The target was an HTH cro/C1-type domain-containing protein from Actinomycetota.

Target sequence: MSEDEGVLAARVDHLFRTVRADDGGEYTFEEVAEAIRAKGGPTISATYLWQLRKGVRDNPTKRHVEALASFFGVPPAYFFDAAEAARIDAELTLLNALRDAPVRQLALRARGLSDKSLATIAEMVERVRELEGLSQEDGSR

Starting minibinder sequence: SRRRSLRRGSPEFRAMLRKLRRLRREARREGKSANEIGDILMGAFLEEYGDDEDEDDEEVQEAWDEFREALA

Here is the predicted structure of the unmutated complex.
Amino acid sequence: MSEDEGVLAARVDHLFRTVRADDGGEYTFEEVAEAIRAKGGPTISATYLWQLRKGVRDNPTKRHVEALASFFGVPPAYFFDAAEAARIDAELTLLNALRDAPVRQLALRARGLSDKSLATIAEMVERVRELEGLSQEDGSR
Amino acid sequence: SRRRSLRRGSPEFRAMLRKLRRLRREARREGKSANEIGDILMGAFLEEYGDDEDEDDEEVQEAWDEFREALA
Repeated sequence: MSEDEGVLAARVDHLFRTVRADDGGEYTFEEVAEAIRAKGGPTISATYLWQLRKGVRDNPTKRHVEALASFFGVPPAYFFDAAEAARIDAELTLLNALRDAPVRQLALRARGLSDKSLATIAEMVERVRELEGLSQEDGSR
Repeated sequence: SRRRSLRRGSPEFRAMLRKLRRLRREARREGKSANEIGDILMGAFLEEYGDDEDEDDEEVQEAWDEFREALA
């Protein structure tokens, strides 16, 4: 009955380490707490987030779990379902292997967007690449 | 749940502030990042003043905010 007590903390820690702020650094606990509050989410303090990440607390409310999931762009099941966690972690690993920090941050921020939104963004990126002369149409000509 | 009262100017506040400043200097000497330093300081604070039996404790958070302001 007592084998997985550190799993929530490990998944919270992994999200802090892999989902980066605009400056490429980790979000602070204060930034996460404020962002959740600003979106009308539950009050969750920076000190409580620290305790969740370290495993001192392991019983967050459903609302806290949903708010954390929404902030990091993962489904709430990430925190509790091993298969979902493995899938999301593999994705984050691939995204963080990108060496260009601005490109990496853009890719990380795009996570969780709908297929329609991602298609729109891809079209915008292609338009900009054409303007810069980086288009991929030079292949079979 | 137990209350921990920390007022600016109290001996307890000043003692903790000195401890946090010392830990910050040591972490900076070791080359730790700003986030690592913040993690170390918050951990030291919560070890002393955190309440294991309370959920999300607004009074603990307010006390922590006082130390962050004093450290700035």

All structures and outcomes described here were predicted by computer, and none was tested by experiment.

## Variant 1: loop position 54

The edit p.Asp54Asn left predicted affinity about the same as that of the starting design, the first incumbent (the best design so far). In a binder loop, Asp54 had hydrogen-bonded through its backbone to target Arg57, whereas Asn54 only grazed target Tyr48 and Arg57. Neither that bond nor the negative charge seemed to matter much. The edit was not kept.

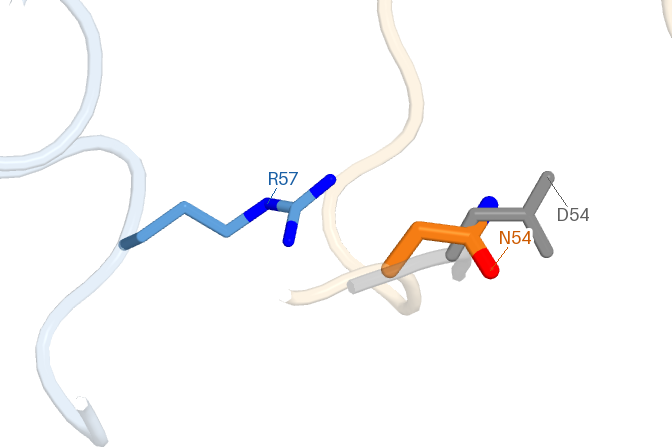
The edit p.Asp54Asn near target Arg57, with the old side chain in gray, the new one in orange and the target in blue. Only one of the repeated predictions is pictured each time, with dashes for its possible hydrogen bonds; only those that persist from model to model count as bonds in the text.

## Variant 2: positions 46, 56 and 68

The combination p.Leu46Tyr + p.Asp56Gly + p.Arg68Glu gave a poorer predicted binder and was dropped. In the incumbent, Leu46 of helix 3 had rested against target Thr47, Trp50 and Gln51, and loop residue Asp56 had engaged target Ser45 and Tyr48. Arg68 of helix 4 had formed a salt bridge with target Glu30. The variant could not be placed reliably on the target. Turning a salt bridge into a pair of like charges was a plausible cause, but the edits were not separated.

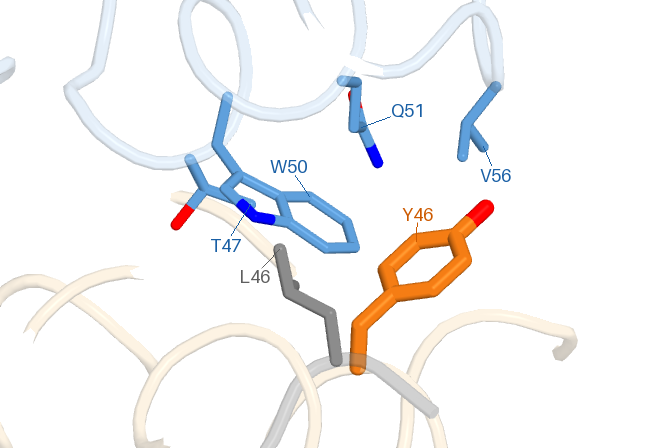
The edit p.Leu46Tyr with target Thr47, Trp50, Gln51 and Val56.

## Variant 3: loop position 56

With p.Asp56Ser, predicted affinity was higher, and the variant became the incumbent. Binder Asp56 had hydrogen-bonded to the backbone and side chain of target Ser45 and leaned on target Tyr48, while Ser56 made no lasting contact. Nearby, binder Asp57 gained a salt bridge with target Arg57, and binder Asp51 lost its backbone hydrogen bond to that arginine. The loop may have settled into a more favorable arrangement, which would explain how giving up direct contacts could help.

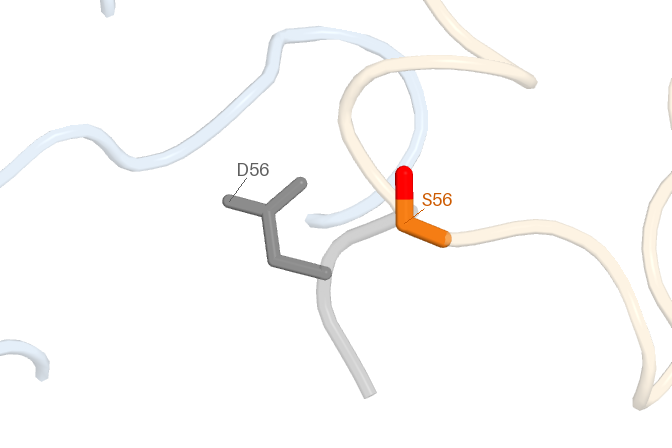
The edit p.Asp56Ser, with the old binder laid onto the new pose and no target residue near enough to draw.

## Variant 4: positions 46, 61 and 68

The variant p.Leu46Phe + p.Gln61Asp + p.Arg68Met was inferior by the score, so the incumbent stayed. Binder Leu46 had contacted target Thr47 and Trp50, and Gln61 of helix 4 had hydrogen-bonded to target Ala46 and Thr47. No dependable binding arrangement emerged after the edits. Aspartate lacks the reach and the donor group of glutamine, and methionine cannot continue the salt bridge to target Glu30, so several causes were possible.

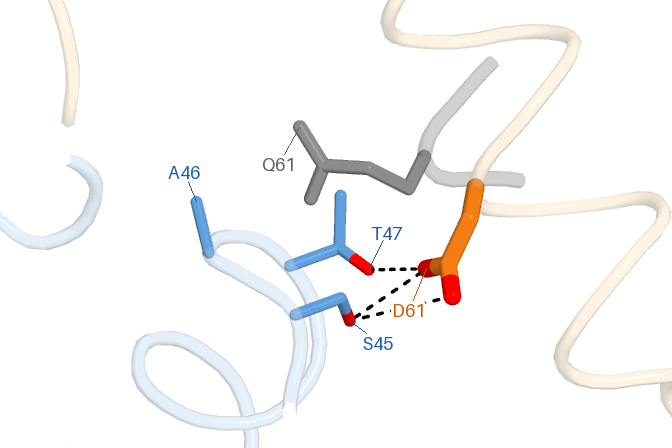
The edit p.Gln61Asp with target Ser45, Ala46 and Thr47.

## Variant 5: threonine at 61

On its own, p.Gln61Thr made predicted affinity far lower and was rejected. Binder Gln61 had lain against target Ser45 and Ala46, hydrogen-bonding to the backbone of Ala46 and Thr47 and to the Thr47 side chain. With threonine, the binder's position on the target became uncertain. This short, branched residue probably could not reach those partners, suggesting that polarity without length was insufficient.

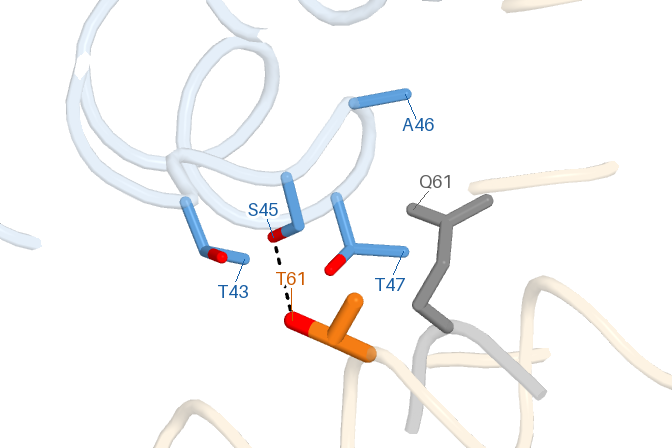
The edit p.Gln61Thr with target Thr43, Ser45, Ala46 and Thr47.

## Variant 6: phenylalanine at 46

The single edit p.Leu46Phe was expected to give a weaker binder, and the incumbent was retained. Binder Leu46 had covered target Thr47 and Trp50, but the complex with phenylalanine was too uncertain for contacts to be read. Both residues are hydrophobic, so the larger, flatter ring may have been harder to accommodate in this incumbent.

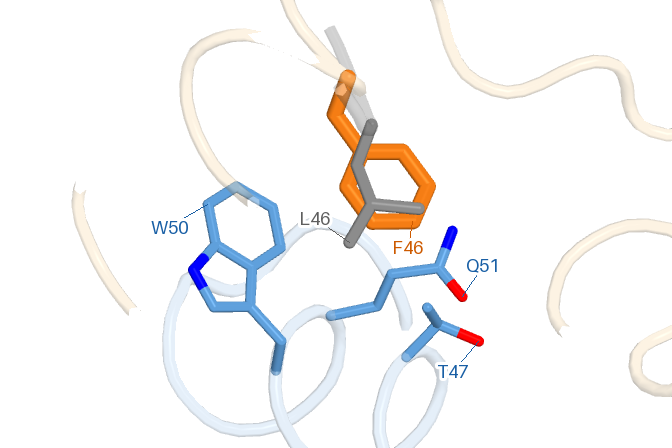
The edit p.Leu46Phe with target Thr47, Trp50 and Gln51.

## Variant 7: threonine at 46

A far poorer predicted binder resulted from p.Leu46Thr, which was discarded. Leucine's packing against target Thr47 and Trp50 gave way to a poorly defined complex. Threonine is smaller, more polar and less suited to a helix. Its greater cost compared with phenylalanine suggested that this site needed a substantial hydrophobic side chain.

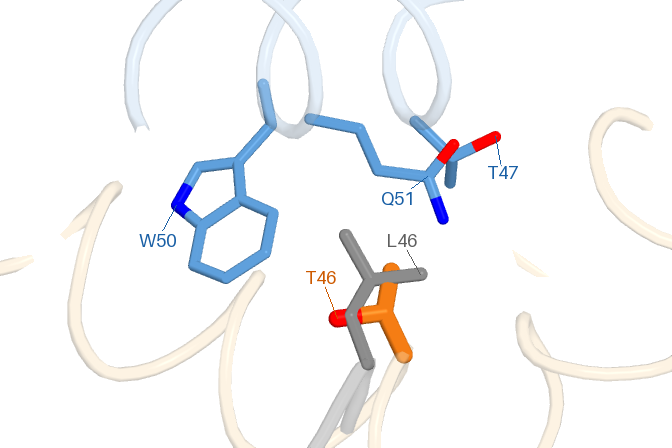
The edit p.Leu46Thr with target Thr47, Trp50 and Gln51.

## Variant 8: positions 46, 63 and 66

Predicted affinity was lower for p.Leu46Phe + p.Ala63Val + p.Glu66Asp, and the incumbent stood. Binder Phe46 kept leucine's contacts with target Thr47 and Trp50 and also reached Gln51. Positions 63 and 66, in binder helix 4, had no consistent target contact before or after. Binder Asp57 came to rest on target Tyr48, while binder Trp64 lost its hydrogen bond to target Glu30. That loss may have outweighed the added packing, although no single edit could be blamed.

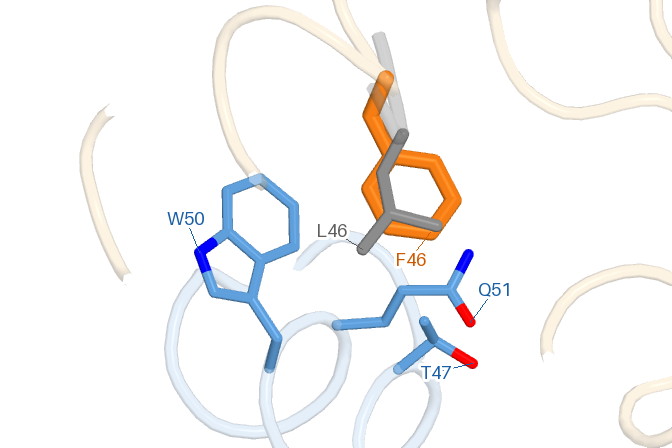
The edit p.Leu46Phe in this combination, beside target Thr47, Trp50 and Gln51.

## Variant 9: valine at 43

The edit p.Gly43Val proved inferior by the score and was not carried forward. Gly43, in binder helix 3, had only brushed target Trp50, and the valine variant could not be positioned with confidence. Glycine has no side chain, so a branched one may have crowded the helix's approach to the tryptophan.

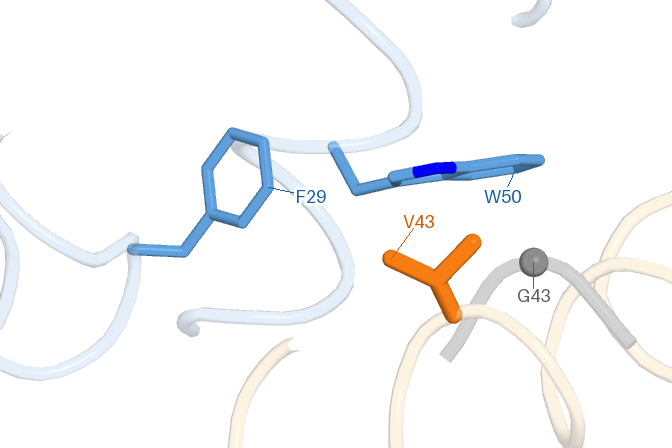
The edit p.Gly43Val with target Phe29 and Trp50.

## Variant 10: glutamate at 38

Predicted affinity was far higher with p.Gly38Glu, and this variant became the incumbent. Gly38 of binder helix 3 had made no persistent contact. Glu38 lay against target Thr28 and Phe29 and hydrogen-bonded to the backbone of Phe29 and Glu30. Those residues begin a target helix, where exposed backbone NH groups suit a carboxylate. This helix capping apparently outweighed the like charge of nearby target Glu30.

Elsewhere, binder Gln61 gained a hydrogen bond to target Glu30. Binder Asn35 packed against target Glu26 and shifted its hydrogen bond from that residue's backbone to the backbone of target Tyr27.

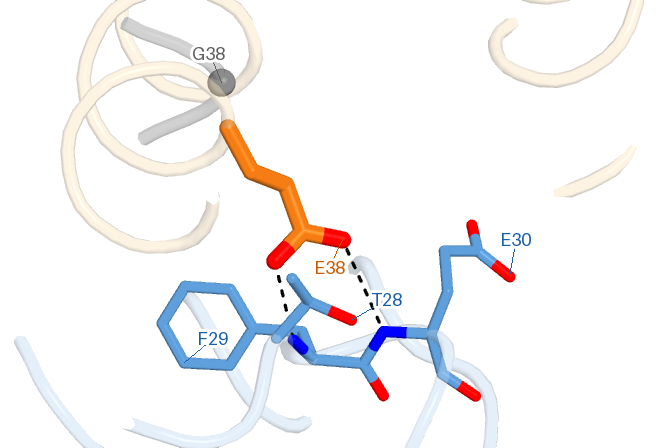
The edit p.Gly38Glu with target Thr28, Phe29 and Glu30.

## Variant 11: positions 16, 46 and 63

Together, p.Met16Phe + p.Leu46Phe + p.Ala63Val produced a better predicted binder, which took over as incumbent. Binder Phe46 added target Gln51 to the packing against Thr47 and Trp50. Binder positions 16, in helix 2, and 63 remained without steady target contacts. Binder Asn35 traded its hydrogen bond to the target Tyr27 backbone for one to Glu26, and binder Val60 lost contact with target Thr47.

The contacts did not explain the gain, since Phe46 had packed similarly in variant 8. Phe16 may have improved the binder's internal packing, or Glu38 may have changed how the ring at 46 fitted, but neither idea was tested separately.

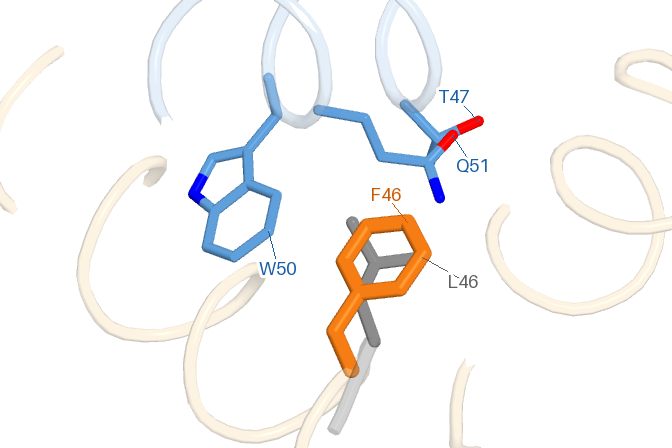
The edit p.Leu46Phe in this variant, next to target Thr47, Trp50 and Gln51.

## Variant 12: positions 38, 39 and 42

The variant p.Glu38Pro + p.Asp39His + p.Met42Arg was expected to be a much weaker binder and was set aside. Alongside the capping Glu38, binder Asp39 had hydrogen-bonded to target Trp50 and formed a salt bridge with target Lys54. Binder Met42 had nestled among target Phe29, Ala46, Thr47 and Trp50. No trustworthy complex was obtained, and each edit was suspect: proline can distort a helix, histidine lacks the negative charge, and arginine brings a charge to a largely nonpolar site.

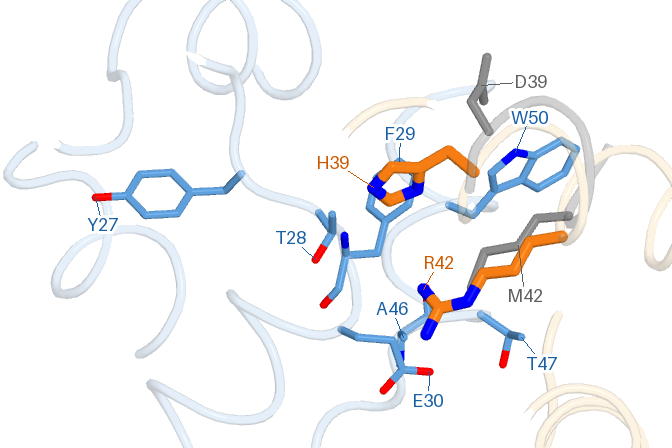
The edits p.Met42Arg + p.Asp39His, laid onto the earlier design's pose, with target residues including Phe29, Ala46, Thr47 and Trp50.

## Variant 13: lysine at 53

Reversing a loop charge with p.Glu53Lys made little difference to predicted affinity, and the incumbent was unchanged. Both the old and the new binder residue merely skimmed target Arg57. The position was probably too exposed or mobile for its charge to count.

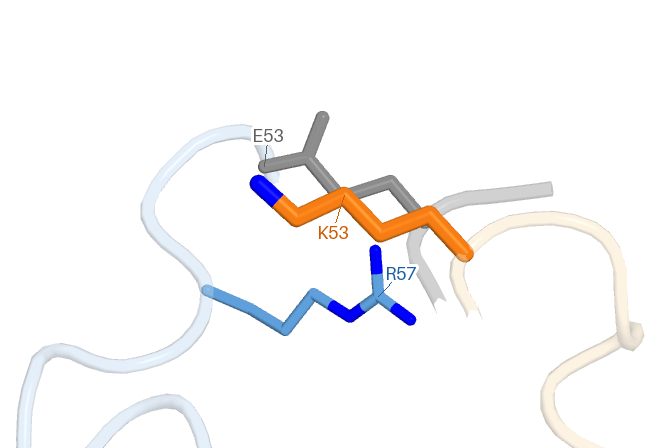
The edit p.Glu53Lys near target Arg57.

## Variant 14: aspartate at 38

The edit p.Glu38Asp was far inferior by the score, so glutamate stayed. Binder Asp38 made only glancing contact with target Thr28 and Phe29, and the hydrogen bonds to the backbone of Phe29 and Glu30 disappeared. Aspartate has the same charge but is one methylene shorter, so the benefit of Glu38 most likely depended on reaching the end of the target helix.

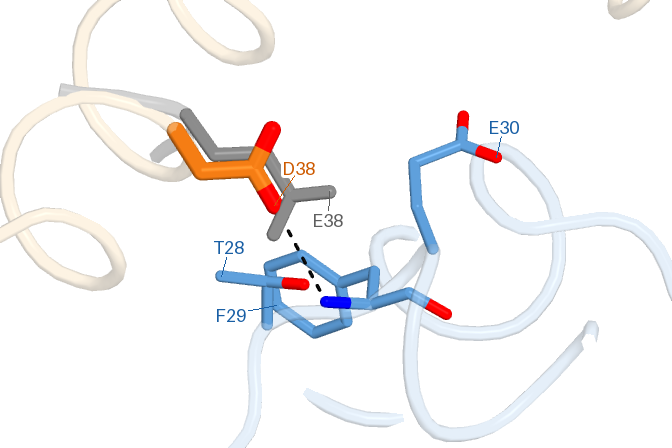
The edit p.Glu38Asp with target Thr28, Phe29 and Glu30.

## Variant 15: isoleucine at 43

With p.Gly43Ile, the design was a poorer predicted binder, and glycine was retained. Binder Ile43 packed against target Trp50, which glycine had hardly touched, and binder Val60 regained contact with target Thr47. These added contacts did not account for the decline. As with valine, branched bulk may have disturbed the seating of helix 3.

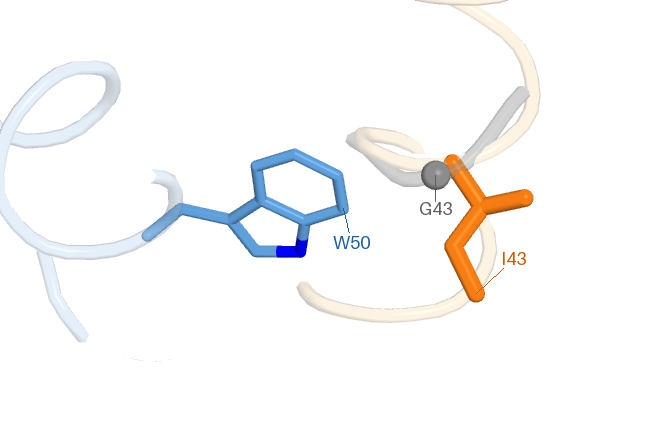
The edit p.Gly43Ile with target Trp50.

## Variant 16: positions 42, 57 and 61

For p.Met42Trp + p.Asp57Ser + p.Gln61Tyr, predicted affinity was much lower, and none of the edits was kept. Binder Met42 had occupied the patch around target Phe29 and Trp50, and binder Asp57 had leaned on target Tyr48. Binder Gln61 had hydrogen-bonded to target Glu30, Ala46 and Thr47. The variant's binding mode was unresolved. Large rings may have overfilled the sites at 42 and 61, though the serine could also have contributed.

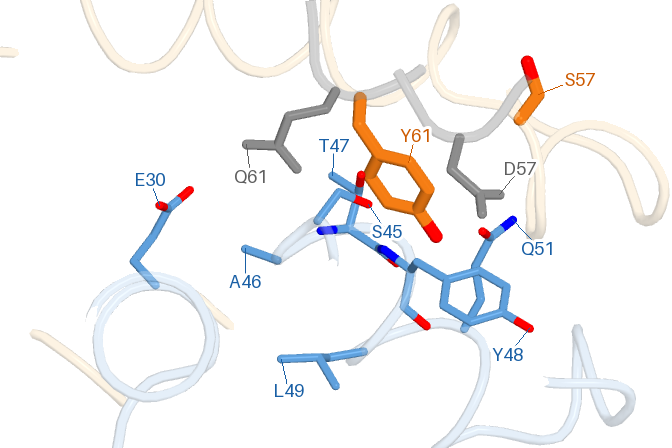
The edits p.Gln61Tyr + p.Asp57Ser, laid onto the earlier design's pose, with target residues including Glu30, Ser45, Ala46, Thr47 and Tyr48.

## Variant 17: glutamine at 53

The edit p.Glu53Gln was about level with the incumbent by the score and was not adopted. Binder Glu53 had been in marginal contact with target Arg57, and Gln53 had no steady partner. Negative, positive and neutral side chains thus fared alike, as expected of a peripheral position.

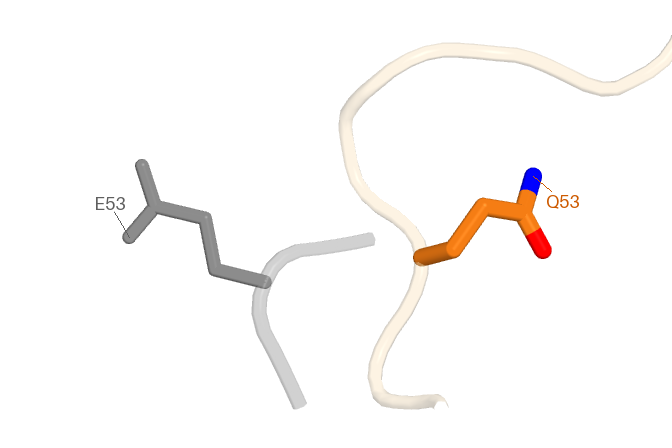
The edit p.Glu53Gln, with the old binder laid onto the new pose and no target residue close enough to show.

## Variant 18: positions 39, 46 and 53

A much weaker binder was expected from p.Asp39Leu + p.Phe46Leu + p.Glu53Pro, and the incumbent held. Binder Leu39 touched target Phe29 but lacked aspartate's hydrogen bond to Trp50 and salt bridge with Lys54. Binder Leu46 kept target Thr47 and Trp50 but lost Gln51, and Pro53 made no stable contact. Binder Asn35 also let go of target Glu26, and Glu38 lost its bond to the target Phe29 backbone. Since leucine had served earlier at 46 and position 53 had tolerated other changes, losing Asp39 was the likeliest cause, although it was not isolated.

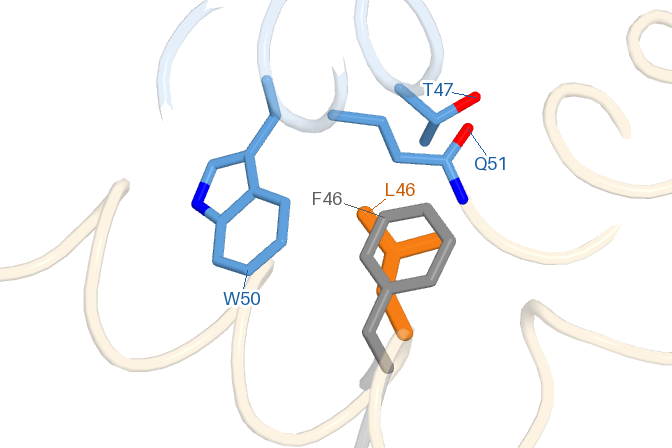
The edit p.Phe46Leu with target Thr47, Trp50 and Gln51.

## The overall best design

Variant 11 was the best overall, a far better predicted binder than the start, with a confidently modelled interface. It carried p.Met16Phe + p.Gly38Glu + p.Leu46Phe + p.Asp56Ser + p.Ala63Val.

Final sequence: SRRRSLRRGSPEFRAFLRKLRRLRREARREGKSANEIEDILMGAFFEEYGDDEDESDEEVQEVWDEFREALA

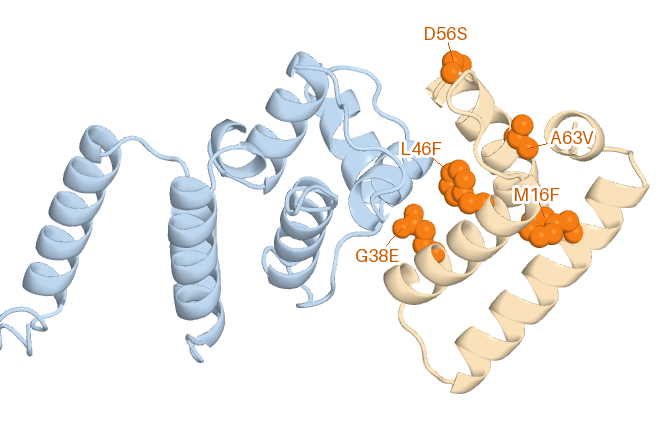
The whole final complex, with the target in pale blue, the binder in pale orange and the side chains that differ from the start as orange spheres.

## What the target wanted from a binder

In binder helix 3, the predictions favored glutamate at 38, long enough to cap the target helix at Phe29 and Glu30. They also favored keeping Asp39 for target Trp50 and Lys54, and the flexible, nonpolar Met42 for the patch around target Phe29 and Trp50, though these two were edited only in combinations. Position 46 called for a sizeable hydrophobic residue over target Thr47 and Trp50: leucine initially, and phenylalanine only in the company of the other final edits.

In binder helix 4, the favored design used the long amide of Gln61 to bond to target Glu30, Ala46 and Thr47, with Trp64 and the positive Arg68 also engaging Glu30. The preceding binder loop was more forgiving, tolerating changes at 53 and 54 and doing better with serine than aspartate at 56.

The predictions argued against shortening binder residues 38 or 61, placing a small polar residue at 46, or replacing Gly43 with a branched side chain. Less directly, they discouraged removing the charges at 39 and 68 or putting a charged or very large residue at 42.